The binder in this study, a nanobody, covered a patch of strands and adjoining loops toward the C-terminal end of an acetyltransferase (GNAT) domain-containing protein from Pseudomonadota. That surface mixed hydrophobic side chains with charged and polar ones. Nothing was measured at the bench: every structure and effect described here came from a model that predicts structures.

Target sequence: MTFNYLRPVLFGSTQASGSQTMLTVSRIKTLPDDIEVLSAPANLEGLRFVARLVDEFRSGSNTFSEPGEALFEVRVSGELVAIGGLNVDPYTSSRAVGRVRRTYVHPEHRSRGIGAALIEAIEKHAHGKFDLLRLRTESEAASRFYVRVGFSLVSGDPEVSHVKCLRHP

Starting nanobody sequence: QVQLVESGGGLVQAGGSLRLSCAASRSTWLVLAMGWYRQAPGKQRELVADILLSGSITYADSVKGRFTIARDNAKNTAYLQMNSLKPEDTAVYYCNAFLYNGDLASLWGQGTQVTVSS

The two are predicted to dock like this:
């Protein structure tokens, strides 16, 4: 299922044309051919999880294909700007716990609602399949983002920094 | 050990108001969600209202506009304000909470009778 987000033009004192483009959030079953659009800037930031995503997908060790799992891409005017996924949480035996994984937004597209659109798509997919979402981040900026989109900061487990209940839509 | 302490039920005339409360006392667990379900005799238990730690709220259609749920996170307490009560609101109201401390647990209160007379 493909989720499409059409953003209206915010007309101010200038003619910004970013809104003439379609922001799309799509579930994908294969890696995008242009995934290195995200790998390259992630490497420059010292973040290895995009490369790990690619390696694990290509080797078959994590293709986001267990029941309830999904991988999403975000494009703006056809350009890949974000990726993020949902796994069954491997750090617990409960299959009712999902894990937000491998979430990356291109640096030049941050603070423009793309991360929120991606998390919204992940949560919509997770509803009815998982009771709880968990994730781990050590980034203060990412932590503030996840709190803003409704996750709660937790402590006491080195593999979990944020949780969100999926009790009801 | 966490317990839910419920209060606020009783008998009221149609058009009246009641306020339910539910506290997850002495919890070291994070209270991710709190809410109320109700069950009338011979009927299935149904959701009335639910509030997540994030502030997201859900109401059953039958109570929208009449009931308001809120929570005080410092006290781990939820409140259900029930206005414009109708005889069909008569039921046992059960508090439910989802708790987290690495494990996820669902906890139910003992139930509070609400009776609305015509």
């Amino acid at each position: 299922m493909t989720f499409n987000y059409l953003r209206p033009v915010l007309f101010g004192s200038t003619q910004a044309s970013g809104s003439q483009t379609m922001l799309t959030v799509s579930r994908i079953k294969t890696l995008p051919d242009d995934i290195e659009v995200l790998s390259a800037p992630a490497n420059l930031e010292g973040l290895r999880f995009v490369a790990r995503l690619v390696d694990e997908f290509r080797s078959g060790s994590n293709t986001f294909s267990e029941p309830g799992e999904a991988l999403f891409e975000v494009r703006v005017s056809g350009e890949l700007v974000a990726i993020g996924g949902l796994n069954v949480d491997p750090y617990t035996s409960s299959r009712a716990v999902g894990r937000v994984r491998r979430t990356y937004v291109h640096p030049e597209h941050r603070s423009r609602g793309i991360g929120a659109a991606l998390i919204e798509a992940i949560e919509k997919h997770a509803h009815g399949k998982f009771d709880l979402l968990r994730l781990r981040t050590e980034s203060e900026a990412a932590s503030r983002f996840y709190v803003r989109v409704g996750f709660s900061l937790v402590s006491g487990d080195p593999e979990v920094s944020h949780v969100k209940c999926l009790r009801h839509p | 050990q966490v317990q839910l302490v419920e209060s606020g039920g009783g008998l009221v005339q149609a058009g009246g108001s009641l306020r339910l409360s539910c506290a997850a006392s002495r919890s070291t667990w994070l209270v991710l969600a709190m809410g109320w379900y109700r069950q009338a005799p011979g009927k299935q238990r149904e959701l009335v209202a639910d509030i997540l730690l994030s502030g997201s709220i859900t109401y059953a259609d039958s109570v929208k506009g009449r009931f308001t749920i809120a929570r005080d996170n410092a006290k781990n307490t939820a409140y259900l304000q029930m206005n414009s009560l109708k005889p069909e609101d008569t039921a046992v109201y059960y508090c439910n909470a989802f708790l987290y401390n690495g494990d996820l647990a669902s906890l139910w209160g003992q139930g509070t009778q609400v009776t609305v007379s015509s």

Residues are numbered sequentially along each chain, without an antibody numbering scheme. At the start, the binder's Leu32 and Phe98 rested against target Cys165, while its Ala33, Asp50, Asn96 and Phe98 surrounded target Arg167. Binder Tyr100 lay over the neighbouring strands. Each variant carried one substitution in the binder and was compared with the reference, the best design up to that point.

The first variant put asparagine in place of Ser54, a CDR2 residue that sat against target Gly150. Predicted affinity increased, and this variant became the reference. Asn54 formed a hydrogen bond to the backbone of Gly150. Glycine offers only its backbone to a partner, and the longer amide side chain probably reached it where serine's hydroxyl could not.

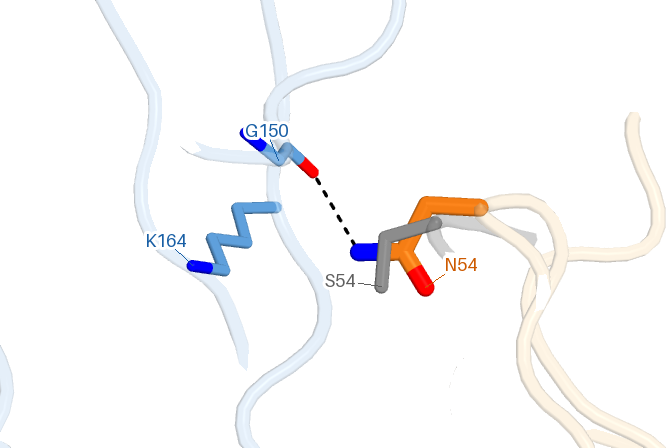
Asparagine (orange) in place of Ser54 (gray), with target Gly150 and Lys164 (blue). Throughout, dashed lines are the polar contacts of just the one model drawn; the text goes by what most predictions agree on, which may be fewer bonds.

Nearby in CDR2, methionine was tried in place of Leu52, which only grazed target Cys165. The variant ranked worse and was set aside. Met52 lay against target Arg167 instead, so a new contact was not in itself a gain. A longer side chain may have intruded on the binder residues already around that arginine.

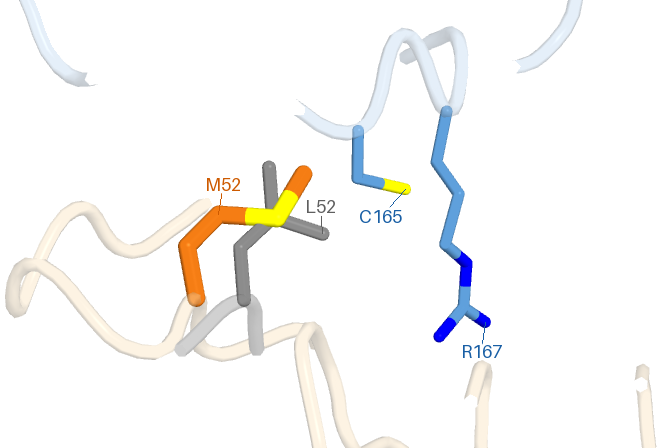
Methionine in place of Leu52, with target Cys165 and Arg167.

Aspartate in place of Leu53 altered a CDR2 residue that had only slight contact with target Ser152. The result was expected to be a weaker binder, and leucine stayed. The model could not place this variant reliably. Shielding a charge from water without a partner might be costly, but so marginal a contact explained little.

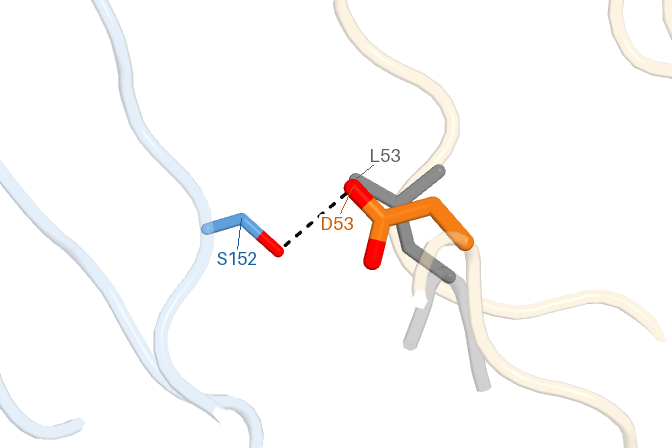
Aspartate in place of Leu53, with target Ser152.

In CDR3, tryptophan went in place of Phe98, whose ring lay against target Cys165 and Arg167. This was predicted to be strongly deleterious. No dependable binding geometry emerged, possibly because the larger double ring did not fit the space that phenylalanine filled.

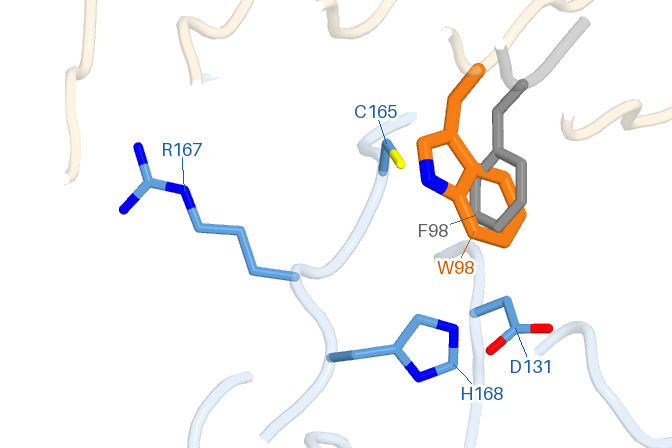
Tryptophan in place of Phe98, with target Asp131, Cys165, Arg167 and His168.

Leucine in place of Phe98 presented a smaller, nonaromatic side chain to the same Cys165 and Arg167. By the model, this variant was much less likely to bind, and its position on the target was uncertain. Both tryptophan and leucine are hydrophobic, so the site seemed to need phenylalanine's size and flat shape as well. Phe98 was retained.

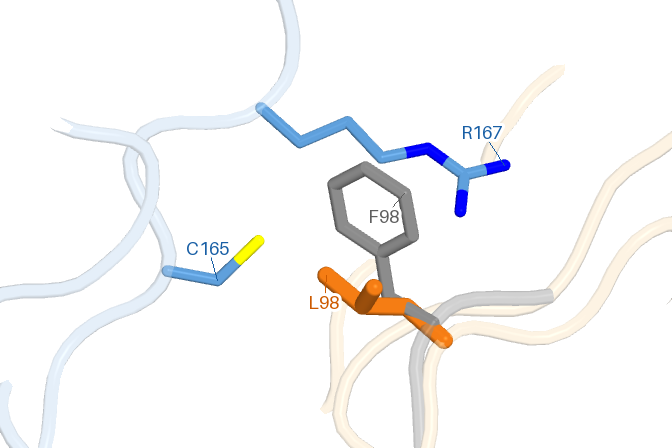
Leucine in place of Phe98, with target Cys165 and Arg167.

Another variant had leucine in place of Gly35, a CDR1 residue with no consistent target contact. Predicted affinity decreased sharply, and the glycine was kept. The model found no convincing complex. Lost contacts could not account for this, but added bulk may have displaced neighbouring binder residues that did meet the target.

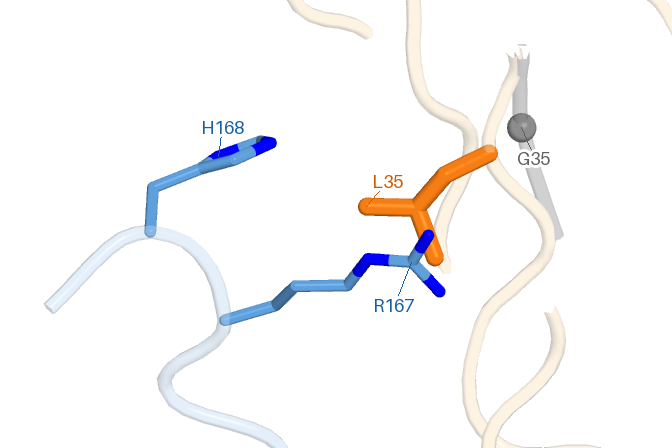
Leucine in place of Gly35, overlaid on the reference's pose, with target Arg167 and His168.

Valine was next put in place of Tyr100. This CDR3 tyrosine lay against target Leu132, Arg134 and Val163 and hydrogen-bonded to Arg134. The variant ranked far worse and was dropped. Its binding mode was unresolved, but short, nonpolar valine could presumably neither span that surface nor supply the hydrogen bond.

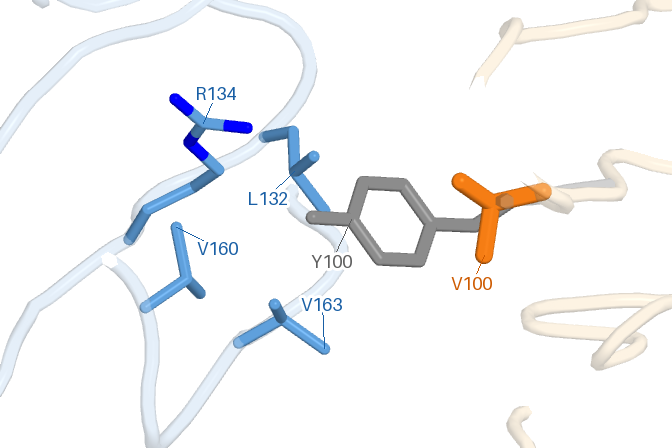
Valine in place of Tyr100, overlaid on the reference's pose, with target Leu132, Arg134, Val160 and Val163.

Tryptophan in place of Leu52 brought a large ring to the position that skimmed target Cys165. A much weaker binder was expected, so the reference stood. The model settled on no trustworthy arrangement. Together with methionine, this suggested that a light contact did not mean there was room to fill.

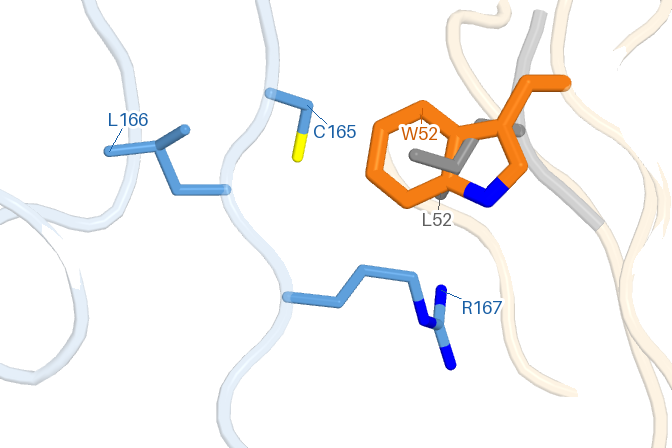
Tryptophan in place of Leu52, with target Cys165, Leu166 and Arg167.

Alanine in place of Thr58 trimmed a CDR2 side chain that rested against target His168. The substitution was predicted to be beneficial and joined Asn54 in the reference. Ala58 still touched His168, while binder Leu52 now leaned on that histidine and binder Ser56 hydrogen-bonded to it. Removing threonine's branch probably let His168 settle closer to the rest of the loop.

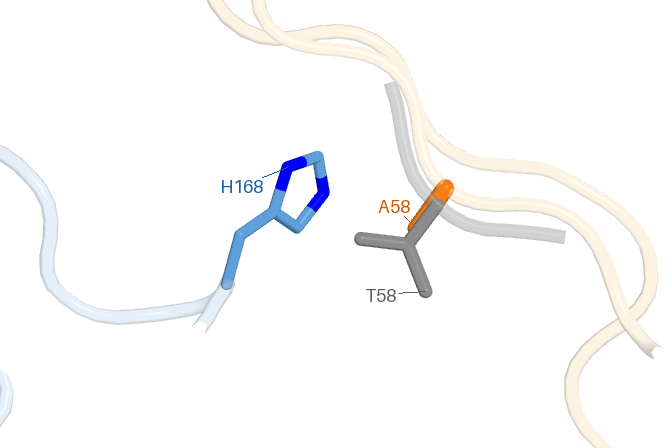
Alanine in place of Thr58, with target His168.

On this background, tyrosine was tried in place of Leu52, now in contact with target His168. Predicted affinity fell steeply, and leucine remained. Tyr52 lay against target Cys165 and Arg167 and hydrogen-bonded to the His168 backbone. Binder Leu32 also reached target Val163, and binder Leu104 reached target Asp131. However, binder Asp50 and Ser56 lost their hydrogen bonds to His168. All three replacements for Leu52 were longer or bulkier, and probably crowded this polar corner.

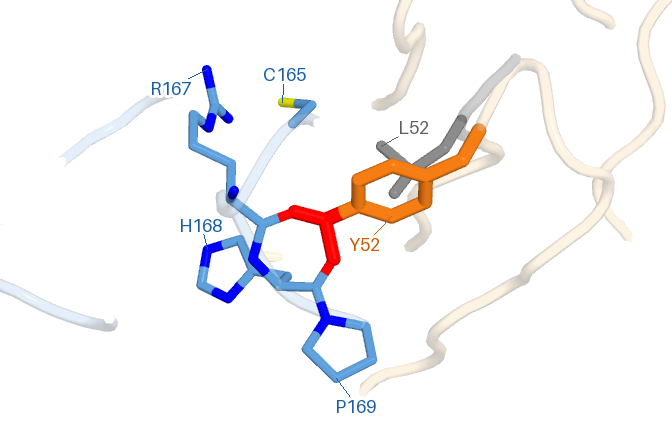
Tyrosine in place of Leu52, with target Cys165, Arg167, His168 and Pro169.

Proline in place of Leu104 changed a CDR3 residue that touched target Leu132. The model rated this variant more likely to bind, and it became the reference, keeping Asn54 and Ala58. Pro104 met both Val97 and Leu132 of the target. Binder Leu32 gained contact with target Val163, binder Phe98 reached Leu132, and the backbone of binder Gly102 hydrogen-bonded to target Arg134. Proline restricts the backbone, so it may have held CDR3 in a shape suited to these strands while keeping a hydrophobic contact.

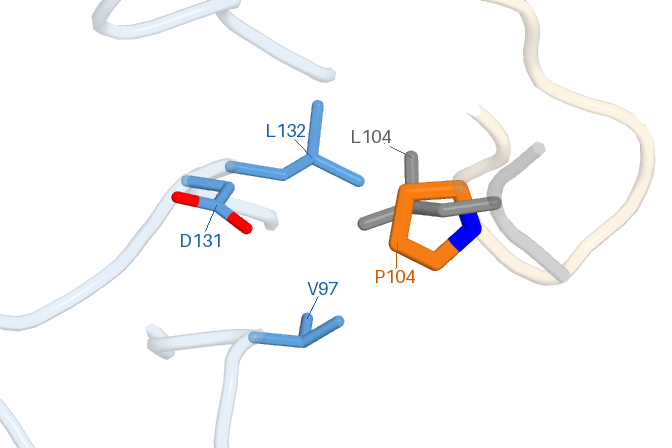
Proline in place of Leu104, with target Val97, Asp131 and Leu132.

Histidine was then put in place of Tyr100, which at this stage covered target Leu132, Arg134, Val154 and Val163 and hydrogen-bonded to Arg134. The variant ranked far worse and was discarded. His100 touched only Arg134, without the hydrogen bond. Binder Leu30, Leu32 and Leu52 picked up contacts with target Val154, Leu132 and Arg167, respectively, but binder Ala33 parted from Arg167 and binder Asp50 from His168. The smaller, more polar ring apparently could not cover the hydrophobic patch, with effects across the interface.

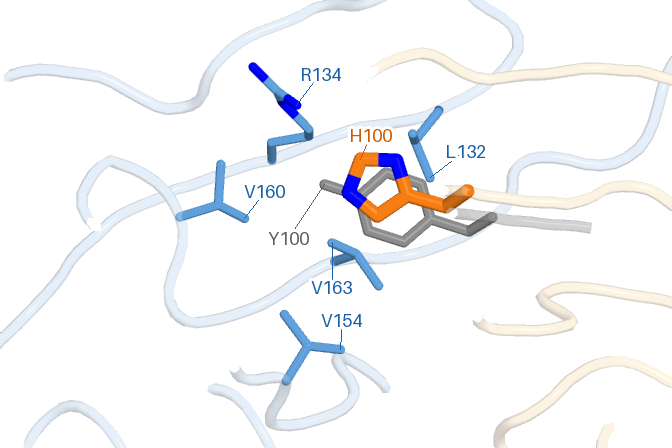
Histidine in place of Tyr100, with target Leu132, Arg134, Val154, Val160 and Val163.

Proline in place of Asp50 removed a CDR2 carboxylate that formed a salt bridge with target Arg167 and both touched and hydrogen-bonded to His168. The predicted effect was severely deleterious, so aspartate stayed. No reliable complex was obtained. Losing the charge was a plausible cause, though proline may also have distorted the backbone, and this variant could not separate the two.

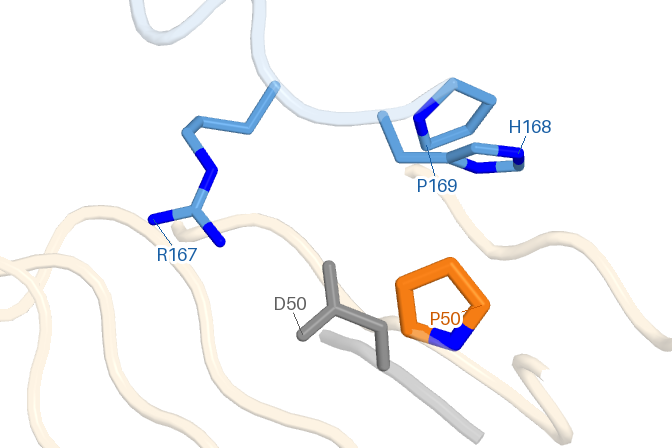
Proline in place of Asp50, with target Arg167, His168 and Pro169.

In CDR1, methionine went in place of Ala33, whose methyl group sat against target Arg167. Predicted affinity decreased, and the substitution was not kept. Met33 merely brushed target Cys165. Binder Leu52 and Ser56 engaged Arg167, the serine through hydrogen bonds, while binder Asp50 and Leu52 lost hold of His168. The longer side chain seemed to force a less favourable arrangement around the arginine.

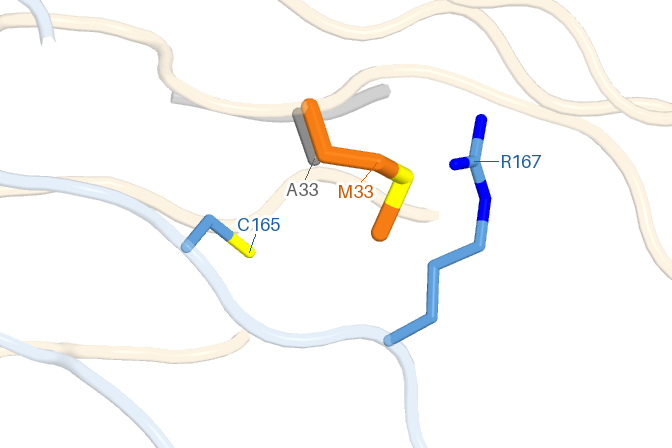
Methionine in place of Ala33, with target Cys165 and Arg167.

Arginine in place of Tyr100 put a positive charge where the ring had met target Leu132, Val154, Val163 and Arg134. This variant was expected to be a far weaker binder and was not carried forward. Its placement was unreliable, but repulsion from Arg134 was a reasonable suspicion. Like valine and histidine, arginine also lacked tyrosine's combination of a broad hydrophobic ring and a hydroxyl.

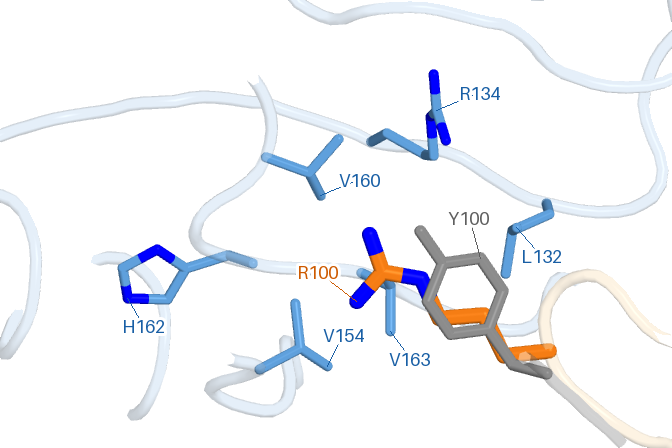
Arginine in place of Tyr100, overlaid on the reference's pose, with target Leu132, Arg134, Val154, Val160, His162 and Val163.

Histidine in place of Phe98 changed the ring that now contacted target Asp131, Leu132, Cys165 and Arg167. By the model, binding became much less likely, and the reference was unchanged. The nanobody shifted, leaving His98 against Cys165 alone. Binder Asp50, Leu52 and Ala58 pressed against Arg167, while binder Ala33 lost that residue and Asp50 lost His168. Taken with tryptophan and leucine, this suggested that neither aromaticity nor hydrophobicity sufficed without phenylalanine's particular fit.

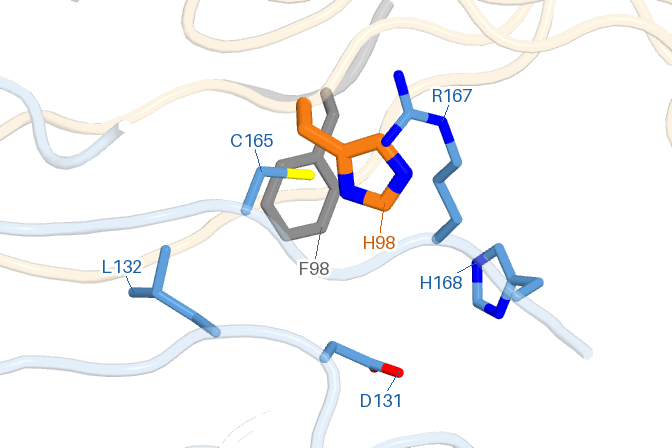
Histidine in place of Phe98, with target Asp131, Leu132, Cys165, Arg167 and His168.

The best design overall carried asparagine in place of Ser54, alanine in place of Thr58 and proline in place of Leu104. It ranked far better than the starting nanobody, and its interface was predicted with confidence.

Final nanobody sequence: QVQLVESGGGLVQAGGSLRLSCAASRSTWLVLAMGWYRQAPGKQRELVADILLNGSIAYADSVKGRFTIARDNAKNTAYLQMNSLKPEDTAVYYCNAFLYNGDPASLWGQGTQVTVSS

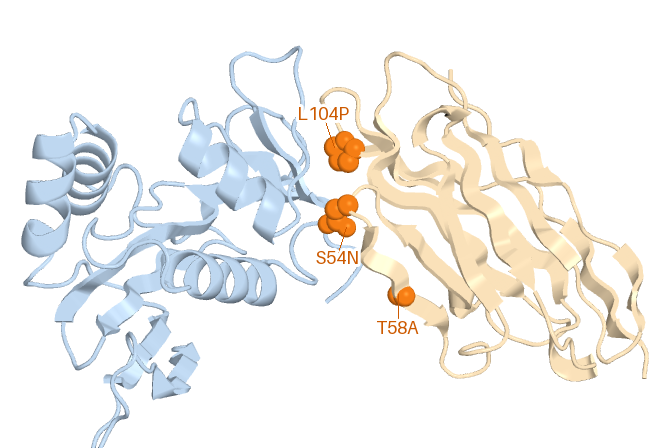
The final complex, with the target pale blue, the binder pale orange and the side chains that differ from the start as orange spheres.

For this target, the predictions favoured two aromatic anchors in CDR3: binder Phe98 against target Leu132, Cys165 and Arg167, and binder Tyr100 across target Leu132, Val154 and Val163, hydrogen-bonded to Arg134. They also favoured a close, partly polar setting for target Arg167 and His168. There the binder supplied acidic Asp50, hydrogen bonds from Asn96 and Ser56, small alanines at 33 and 58, and a side chain no larger than leucine at 52. At the margins, the model preferred an amide at binder position 54 for the target's Gly150 backbone, and proline at 104 beside target Val97 and Leu132.

The changes to avoid, by these predictions, were added bulk at binder positions 33, 35 and 52, aspartate at 53, proline at 50, and any of the tested replacements for the two aromatic anchors. New contacts were no guide on their own: variants that gained some while loosening the hold on target His168 consistently ranked worse.